# Designing an antibody Fv against a DUF3846 domain-containing protein

The target is a DUF3846 domain-containing protein: MYALRIDPDATVTDLTLPATDAHIAIQEHVGCEAVDQGVYHRRAALHIHGNGLKLGLPQNLAAWALASAWRGMPLYPLAGPVVITGRTASGDMAALDNDLAQHAKAVAQTVRDTVSEWRERPPASNEAAIKELFAYAAHDVASSGQ

The starting heavy chain (HC) and light chain (LC), each numbered sequentially: VH: EVQLQESGPSLVKPSQTLSLTCSVTGDDIFLYVWSWIRKFPGNKLEYMGYINFDGNTDYHPSLKSRISITRDTSKNQYYLQLNSVTTEDTATYYCASLFQAVWGAGTTVTVSS VL: DIVLTQSPATLSVTPGDSVSLSCRASQSVYLSLHWYQQKSHESPRLLIKYASTLNSGIPSRFSGSGSGTDFTLSINSVETEDFGMYFCQQSSNLPYTFGGGTKLEIK

Co-folded model of the target and the binder:
């Protein structure tokens, strides 16, 4: 079952999850037993660390930007590794569609490029940074696969 | 490029307070989790605690009664305060963001009369 | 606290040898296990994140494997610049903890 892991440094790893017990593999990649699920696109699910903010895990800007772009408005902070799987019309886990995987890879690349640019041109505040990233990610998903 | 630099005294007397500063230069410090780690003689590393981007802290249970980690975002600085030190607190102290793989150069602190 | 036990404590090798370093956790840390190198008078350097993901800029002779409680760092064809201390670190539960280290030294 094709899936992606997005790490907090915005690296993206292709995954092949087992057809049975995919939830166990997701726990291993996310790093906890209590994995939360977020649905921000009808054909995808984000599997998110259930306690990542409390643990002080680093924020996952690429996963946040992707989820926010799919949702159409900024999301709450996400922390730690995030796994993205596909989703059937009935809500069952499925292989991630290639067009959605391309959204994730495009947004992750944009986040890496933007954060690199910020080292020389820092944003005025965290709020300004978040607004800038959301705008770029929204453009990426609107331009890709449509 | 991100750089972290620890500063503070290299010698502290027993029962005094150890105070260290971590200065961040050349970087966007937003969204980082800042940690203090120390390395004892004999190469044992101890994670002391962190301060999150929202100001929340967590401390190693063995240090909780005498440690404080604070920040001044306007100065791009993070601080360690360790009260009531003993010779067992002799170590090299690092500030770091572990998950962004950014560590300071370290500062060696000796606790001695 | 999660205890990370590294073995061997010291590993003496000749450049060109291939080696494996072990890290065992007292309870499952899933894939939330990271490897650092520290050379004399230097800060630790992240080699491997999340058990097997090579950090940017790290030579491909380094690799990591394992999940849960048993983890291995492998160095294929050790080079002279690889000698030093190696630490594992877990981020599955607070407080975060480090292993006791493995010293890689020239034979």
């Amino acid at each position: 079952m094709y899936a992606l892991r997005i790490d907090p440094d915005a690296t993206v790893t292709d995954l092949t999850l087992p057809a049975t017990d995919a939830h166990i593999a997701i726990q291993e990649h996310v790093g906890c037993e209590a994995v939360d699920q977020g649905v921000y696109h009808r054909r995808a699910a984000l599997h998110i660390h259930g306690n990542g903010l409390k643990l002080g895990l680093p924020q996952n800007l690429a996963a946040w930007a992707l989820a926010s772009a799919w949702r159409g408005m900024p999301l709450y902070p996400l922390a730690g590794p995030v796994v993205i799987t596909g989703r059937t019309a009935s809500g069952d886990m499925a292989a991630l569609d290639n067009d959605l995987a391309q959204h994730a890879k495009a947004v992750a690349q944009t986040v890496r490029d933007t954060v690199s640019e910020w080292r020389e041109r820092p944003p005025a505040s965290n709020e300004a940074a978040i607004k800038e990233l959301f705008a770029y990610a929204a453009h990426d998903v609107a331009s890709s696969g449509q | 490029e991100v750089q972290l630099q620890e500063s503070g005294p290299s010698l502290v007397k027993p029962s005094q307070t150890l105070s260290l500063t971590c200065s961040v230069t050349g970087d966007d410090i937003f969204l980082y989790v800042w940690s203090w780690i120390r390395k004892f003689p004999g190469n044992k590393l101890e994670y002391m605690g962190y301060i999150n981007f929202d100001g929340n802290t967590d401390y190693h249970p063995s240090l909780k009664s005498r440690i404080s980690i604070t920040r001044d975002t306007s100065k791009n600085q993070y601080y360690l305060q360790l009260n009531s030190v003993t010779t067992e607190d002799t170590a090299t102290y690092y500030c770091a963001s572990l998950f962004q793989a950014v560590w300071g150069a370290g500062t060696t602190v000796t606790v001695s009369s | 606290d999660i205890v990370l036990t590294q073995s061997p404590a010291t590993l003496s090798v000749t450049p060109g040898d291939s080696v494996s370093l072990s890290c065992r956790a007292s309870q499952s840390v899933y894939l939330s296990l990271h490897w650092y190198q520290q050379k004399s008078h230097e800060s630790p350097r992240l080699l491997i994140k999340y058990a097997s993901t090579l950090n940017s800029g790290i030579p491909s002779r380094f690799s990591g494997s394992g999940s849960g409680t048993d983890f291995t760092l492998s160095i294929n064809s050790v080079e002279t610049e690889d000698f030093g201390m190696y630490f594992c670190q877990q981020s599955s539960n607070l407080p975060y903890t480090f292993g006791g280290g493995t010293k890689l030294e020239i034979k």

The structures and binding effects described here may be plausible, but all are computed and none is measured.

## Trial 1: HC Val33→Met and LC Tyr50→Val

Together, HC Val33→Met and LC Tyr50→Val leave the Fv a far weaker predicted binder. HC Val33, in CDR-H1, only grazes the target's Gly56–Pro58 loop, while LC Tyr50, in CDR-L2, rests on target Asp7 and Pro81. The variant cannot be placed reliably. Methionine may crowd the loop, or valine may fall short of the surface the ring covered; the pair cannot tell us which.

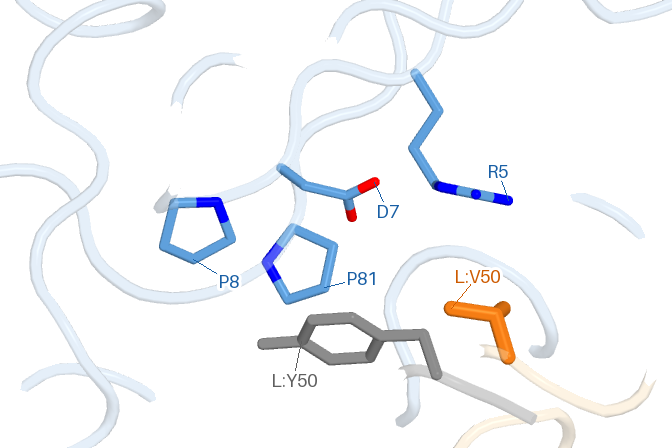
LC Tyr50→Val near target Arg5, Asp7, Pro8 and Pro81, with the old side chain gray, the new one orange and target residues blue. In every panel, a dashed line is a polar contact in that particular model; the text follows the consensus of the predictions, so the two can differ.

## Trial 2: HC Leu98→Asn

The HC Leu98→Asn variant is thought to be better able to bind the target, and becomes the running best. Neither side chain at this CDR-H3 position holds a steady contact, so the effect is presumably indirect. The pose shifts: the HC Gly26 backbone hydrogen-bonds to target Arg119, HC Asp54 bonds to Gln59, and LC Tyr50 reaches Arg5. In exchange, HC Tyr50 and LC Tyr96 let go of target Leu55.

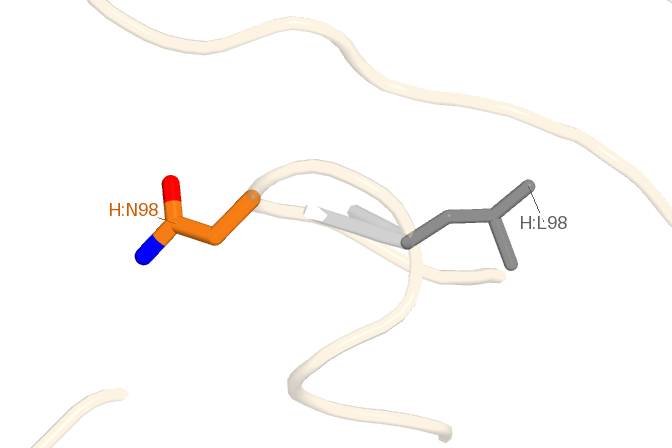
HC Leu98→Asn, with the old binder laid onto the new pose and no target residue close enough to draw.

## Trial 3: LC Ser91→Asp

With LC Ser91→Asp, the binder likely ranks far below the running best. This CDR-L3 serine just brushes target Leu57, and the aspartate version has no dependable pose. A charge beside a leucine, with little access to water, could be costly.

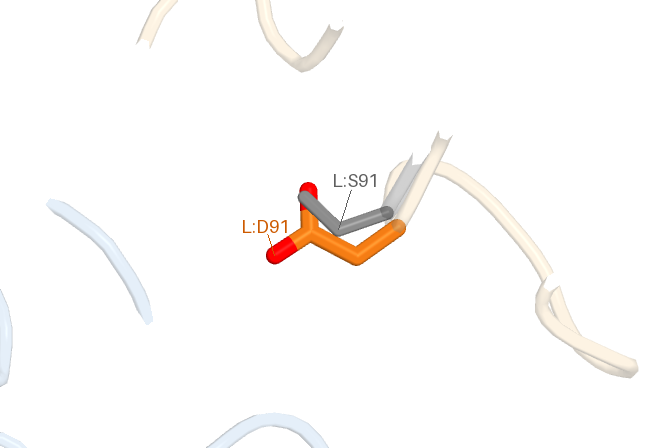
LC Ser91→Asp, with no target residue close enough to draw.

## Trial 4: HC Gly26→Leu and LC Tyr50→Ala

HC Gly26→Leu with LC Tyr50→Ala leaves a much weaker binder in the prediction, with no settled placement. The CDR-H1 glycine offers its backbone to target Arg119, and the tyrosine covers Arg5, Asp7 and Pro81. Both pairs that remove this ring fare badly, which suggests it matters, though neither isolates it.

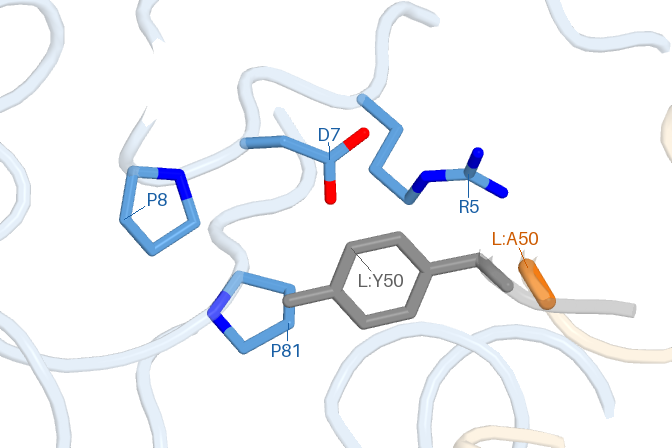
LC Tyr50→Ala near target Arg5, Asp7, Pro8 and Pro81.

## Trial 5: LC Leu31→Gln

The LC Leu31→Gln variant is expected to be far less able to bind. In CDR-L1, the leucine lies against Glu28 and His29 of a target helix and makes a backbone-to-backbone hydrogen bond with Glu28. Glutamine yields no trustworthy pose. It could in principle keep that bond, so I suspect the trouble is a polar amide where nonpolar packing is needed.

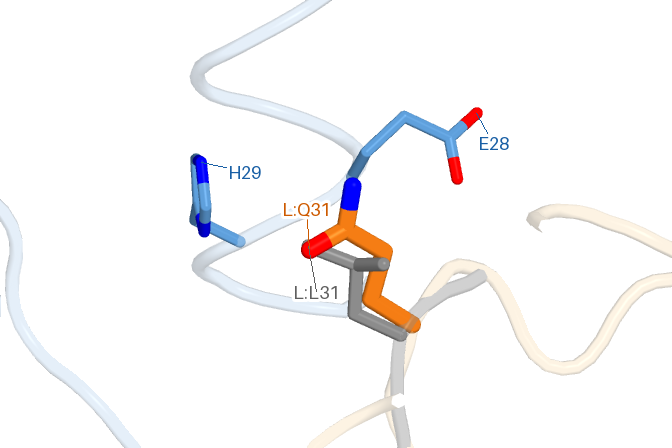
LC Leu31→Gln beside target Glu28 and His29.

## Trial 6: LC Tyr30→His

With LC Tyr30→His, the binder likely ranks below the running best. Both rings at this CDR-L1 position sit on target Glu28, Gly31 and Cys32, and histidine even adds a hydrogen bond to Glu28. Elsewhere, LC Tyr96 loses its packing on target Leu57. The larger ring may simply fit better, outweighing the new bond.

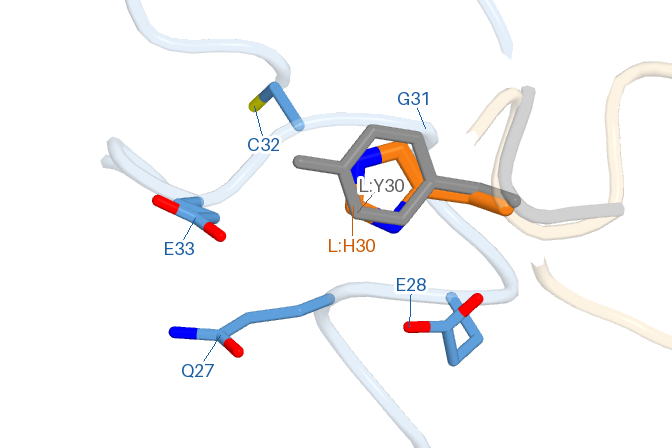
LC Tyr30→His among target Gln27, Glu28, Gly31, Cys32 and Glu33.

## Trial 7: HC Gly26→Glu and HC Val33→Ser

HC Gly26→Glu plus HC Val33→Ser leaves the Fv a far poorer predicted binder, without a credible pose. Glutamate might seem a natural partner for target Arg119, but the existing bond comes from the backbone, whose shape may depend on glycine. Serine, meanwhile, removes the methyl groups that now rest on target Pro58. Either swap could be responsible.

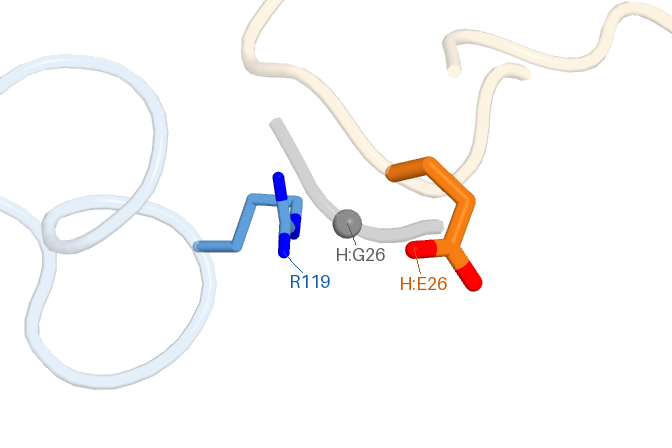
HC Gly26→Glu near target Arg119.

## Trial 8: HC Val33→Thr

The HC Val33→Thr variant is thought to be less able to bind. Threonine keeps valine's shape but trades a methyl for a hydroxyl, and it only skims target Pro58. The pose moves, bringing LC Tyr50 onto target Pro8 but breaking the bonds from HC Gly26 to Arg119 and HC Asp54 to Gln59. Taken with the methionine and serine pairs, this suggests the proline prefers a compact, nonpolar neighbour.

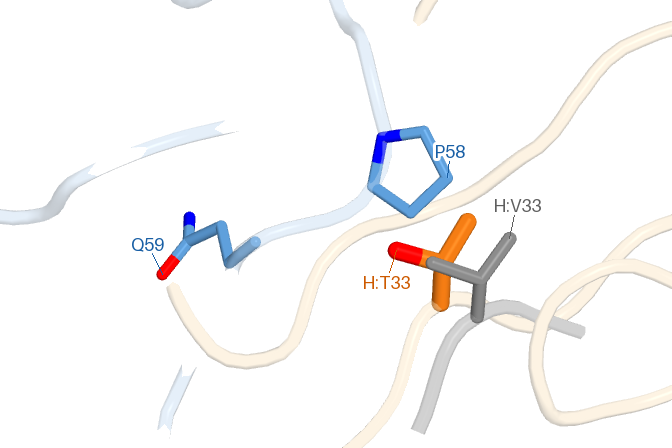
HC Val33→Thr beside target Pro58 and Gln59.

## Trial 9: HC Asp58→Asn and LC Leu31→Met

With HC Asp58→Asn and LC Leu31→Met, the binder likely ranks above the running best, and both swaps carry forward. HC position 58, in CDR-H2, has no steady contact before or after. Methionine keeps leucine's backbone bond and its packing on target Glu28 and His29, consistent with a nonpolar preference there. LC Lys49 also gains a salt bridge to target Asp7. Neither swap can be credited alone.

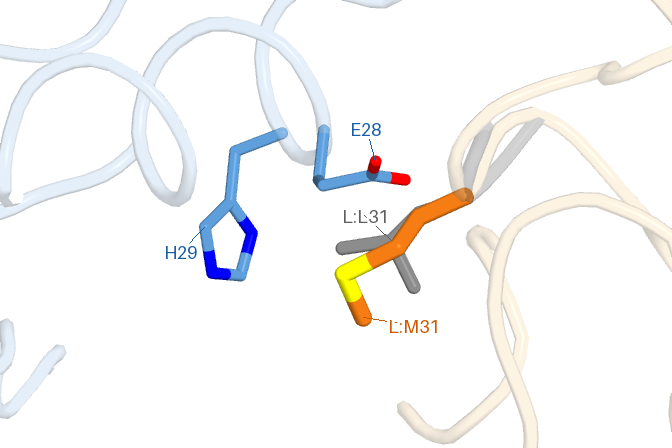
LC Leu31→Met beside target Glu28 and His29.

## Trial 10: LC Leu94→Tyr

LC Leu94→Tyr leaves a binder predicted to be about equally good, so leucine stays. The CDR-L3 leucine packs against target Leu55, whereas tyrosine hardly meets it. That contact apparently contributes little.

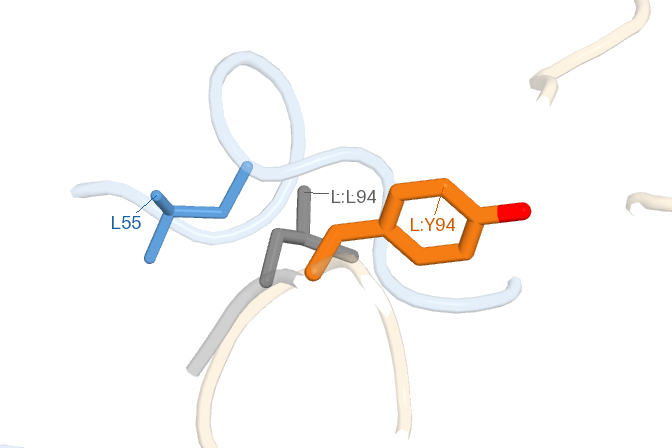
LC Leu94→Tyr near target Leu55.

## Trial 11: HC Phe30→Ala and LC Tyr96→Ile

The variant with HC Phe30→Ala and LC Tyr96→Ile is thought to bind about as well, and is not kept. The CDR-H1 phenylalanine lies across target Pro123, Asn126 and Ala129; alanine merely grazes Asn126. In CDR-L3, isoleucine gives up tyrosine's light touch on Leu57 and Pro58. New packing may compensate: HC Tyr32 on target Val115, HC Asn52 on Gln59 and HC Phe53 on Trp64.

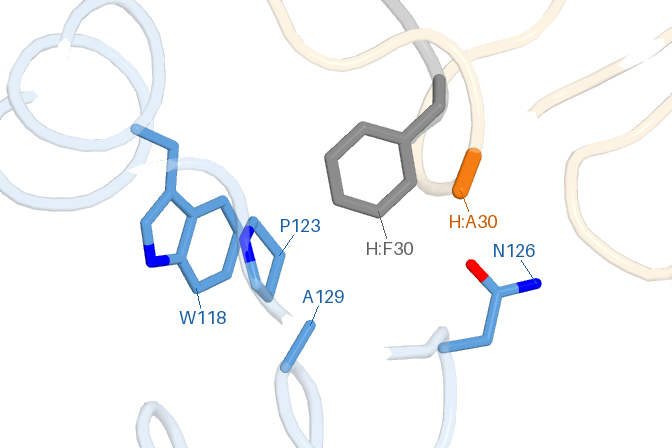
HC Phe30→Ala near target Trp118, Pro123, Asn126 and Ala129.

## Trial 12: HC Tyr50→Phe

With HC Tyr50→Phe, the binder likely ranks alongside the running best, which keeps its tyrosine. The CDR-H2 ring stays on target Gly56 but loses its hydrogen bond to that residue's backbone, and the bridge from LC Lys49 to Asp7 lapses. The hydroxyl looks dispensable.

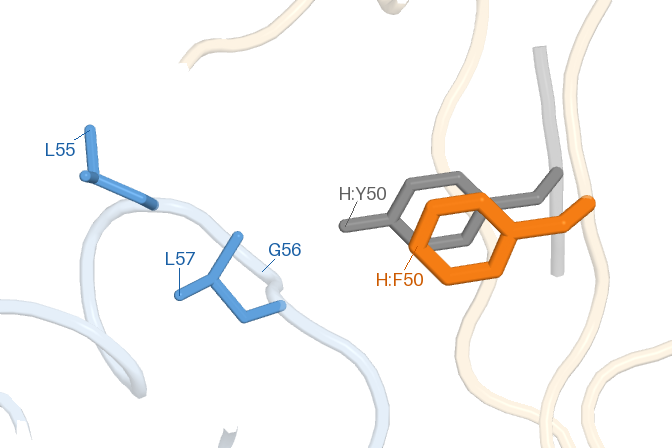
HC Tyr50→Phe beside target Leu55, Gly56 and Leu57.

## Trial 13: LC Lys49→Asn

LC Lys49→Asn leaves a far weaker predicted binder. Although it is a framework residue, the lysine forms salt bridges with target Asp7 and Asp9 and a hydrogen bond to Thr11. Short, neutral asparagine barely reaches Asp9. A new backbone bond from HC Asp54 to target Asn126 and packing of LC Leu94 on Gly56 do not make up for it. This acidic patch seems to need a long, positive side chain.

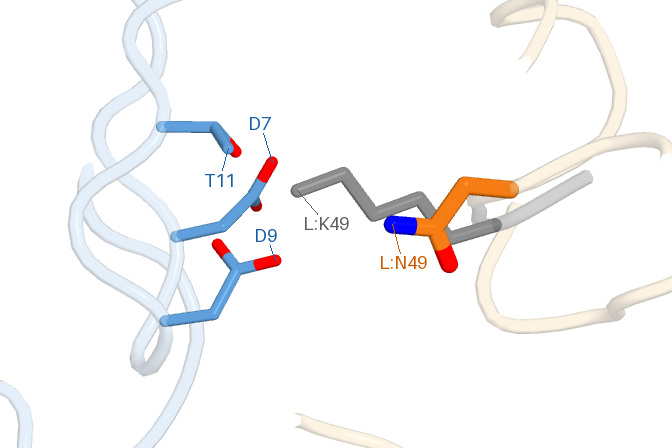
LC Lys49→Asn facing target Asp7, Asp9 and Thr11.

## Trial 14: HC Asp28→Ser

The HC Asp28→Ser variant is expected to be better able to bind, and takes over as the running best. The CDR-H1 aspartate has no steady contact, while serine nestles against target Val115 and Trp118 and makes a backbone-to-backbone hydrogen bond with Val115. HC Tyr32 also settles on Val115, HC Tyr50 reaches Pro58, and HC Asn52 bonds to the Gln59 backbone. A small, uncharged residue probably lets the loop approach this hydrophobic helix surface.

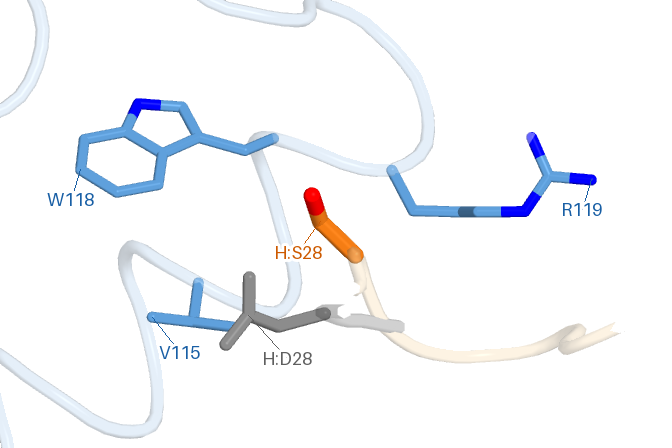
HC Asp28→Ser near target Val115, Trp118 and Arg119.

## Trial 15: HC Ser28→Val

With HC Ser28→Val, the binder likely ranks below the running best. Valine still touches target Trp118 but loses Val115, backbone bond included. HC Leu31 also leaves target Ala129, and HC Asn52 releases Gln59. Being uncharged is apparently not enough, as the branched side chain may hold the backbone away.

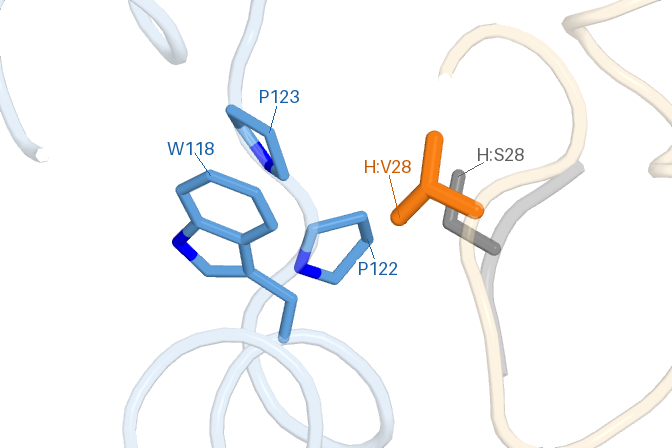
HC Ser28→Val near target Trp118, Pro122 and Pro123, with the old binder laid onto the new pose.

## Trial 16: LC Tyr96→Phe

LC Tyr96→Phe leaves a stronger predicted binder, and is kept. Tyrosine only brushes target Leu57 and Pro58, whereas phenylalanine packs against both. HC Tyr50 gains contact with Leu57, and LC Leu94 regains Leu55. Removing the hydroxyl plausibly lets the ring settle into this nonpolar loop, which isoleucine did not steadily reach.

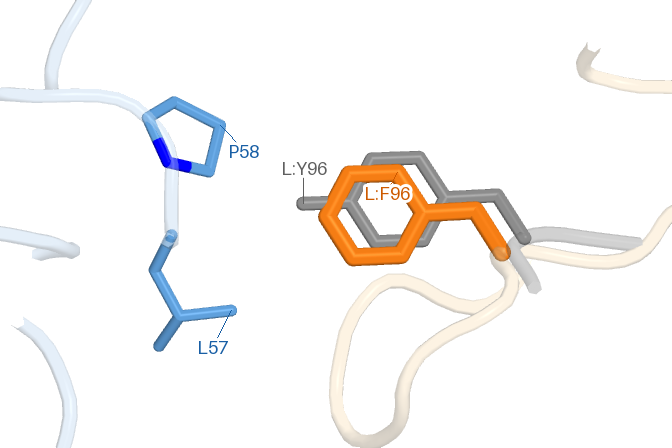
LC Tyr96→Phe beside target Leu57 and Pro58.

## The final design

The overall best carries HC Asp28→Ser, Asp58→Asn and Leu98→Asn, with LC Leu31→Met and Tyr96→Phe. It is predicted to bind far better than the start, through a confidently modelled interface.

Its sequences are: VH: EVQLQESGPSLVKPSQTLSLTCSVTGDSIFLYVWSWIRKFPGNKLEYMGYINFDGNTNYHPSLKSRISITRDTSKNQYYLQLNSVTTEDTATYYCASNFQAVWGAGTTVTVSS VL: DIVLTQSPATLSVTPGDSVSLSCRASQSVYMSLHWYQQKSHESPRLLIKYASTLNSGIPSRFSGSGSGTDFTLSINSVETEDFGMYFCQQSSNLPFTFGGGTKLEIK

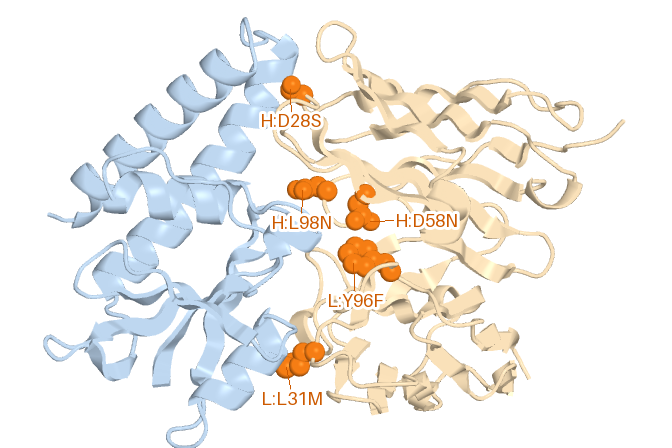
The final complex, with the target pale blue, the binder pale orange and side chains that differ from the start as orange spheres.

## What this target wants from a binder

At the target's Asp7 and Asp9, the predictions favor a long positive side chain, LC Lys49. Beside it, LC Tyr50 covers Arg5, Asp7 and Pro81 and looks worth keeping, although it was changed only in pairs. Around target Glu28 and His29, they favor tyrosine over histidine at LC 30, and methionine or leucine at LC 31.

The target's Leu55–Pro58 loop appears to suit nonpolar partners, notably a compact valine at HC 33 and phenylalanine at LC 96. Against Val115 and Trp118, a small, neutral serine at HC 28 is preferred to aspartate or valine. Asparagine at HC 98 is favored despite making no steady contact.

The predictions argue against a charge at LC 91, polar replacements at LC 31 or HC 33, and losing the lysine at LC 49; paired swaps also counsel caution with HC Gly26. LC Leu94, the HC Tyr50 hydroxyl and perhaps HC Phe30 look more forgiving.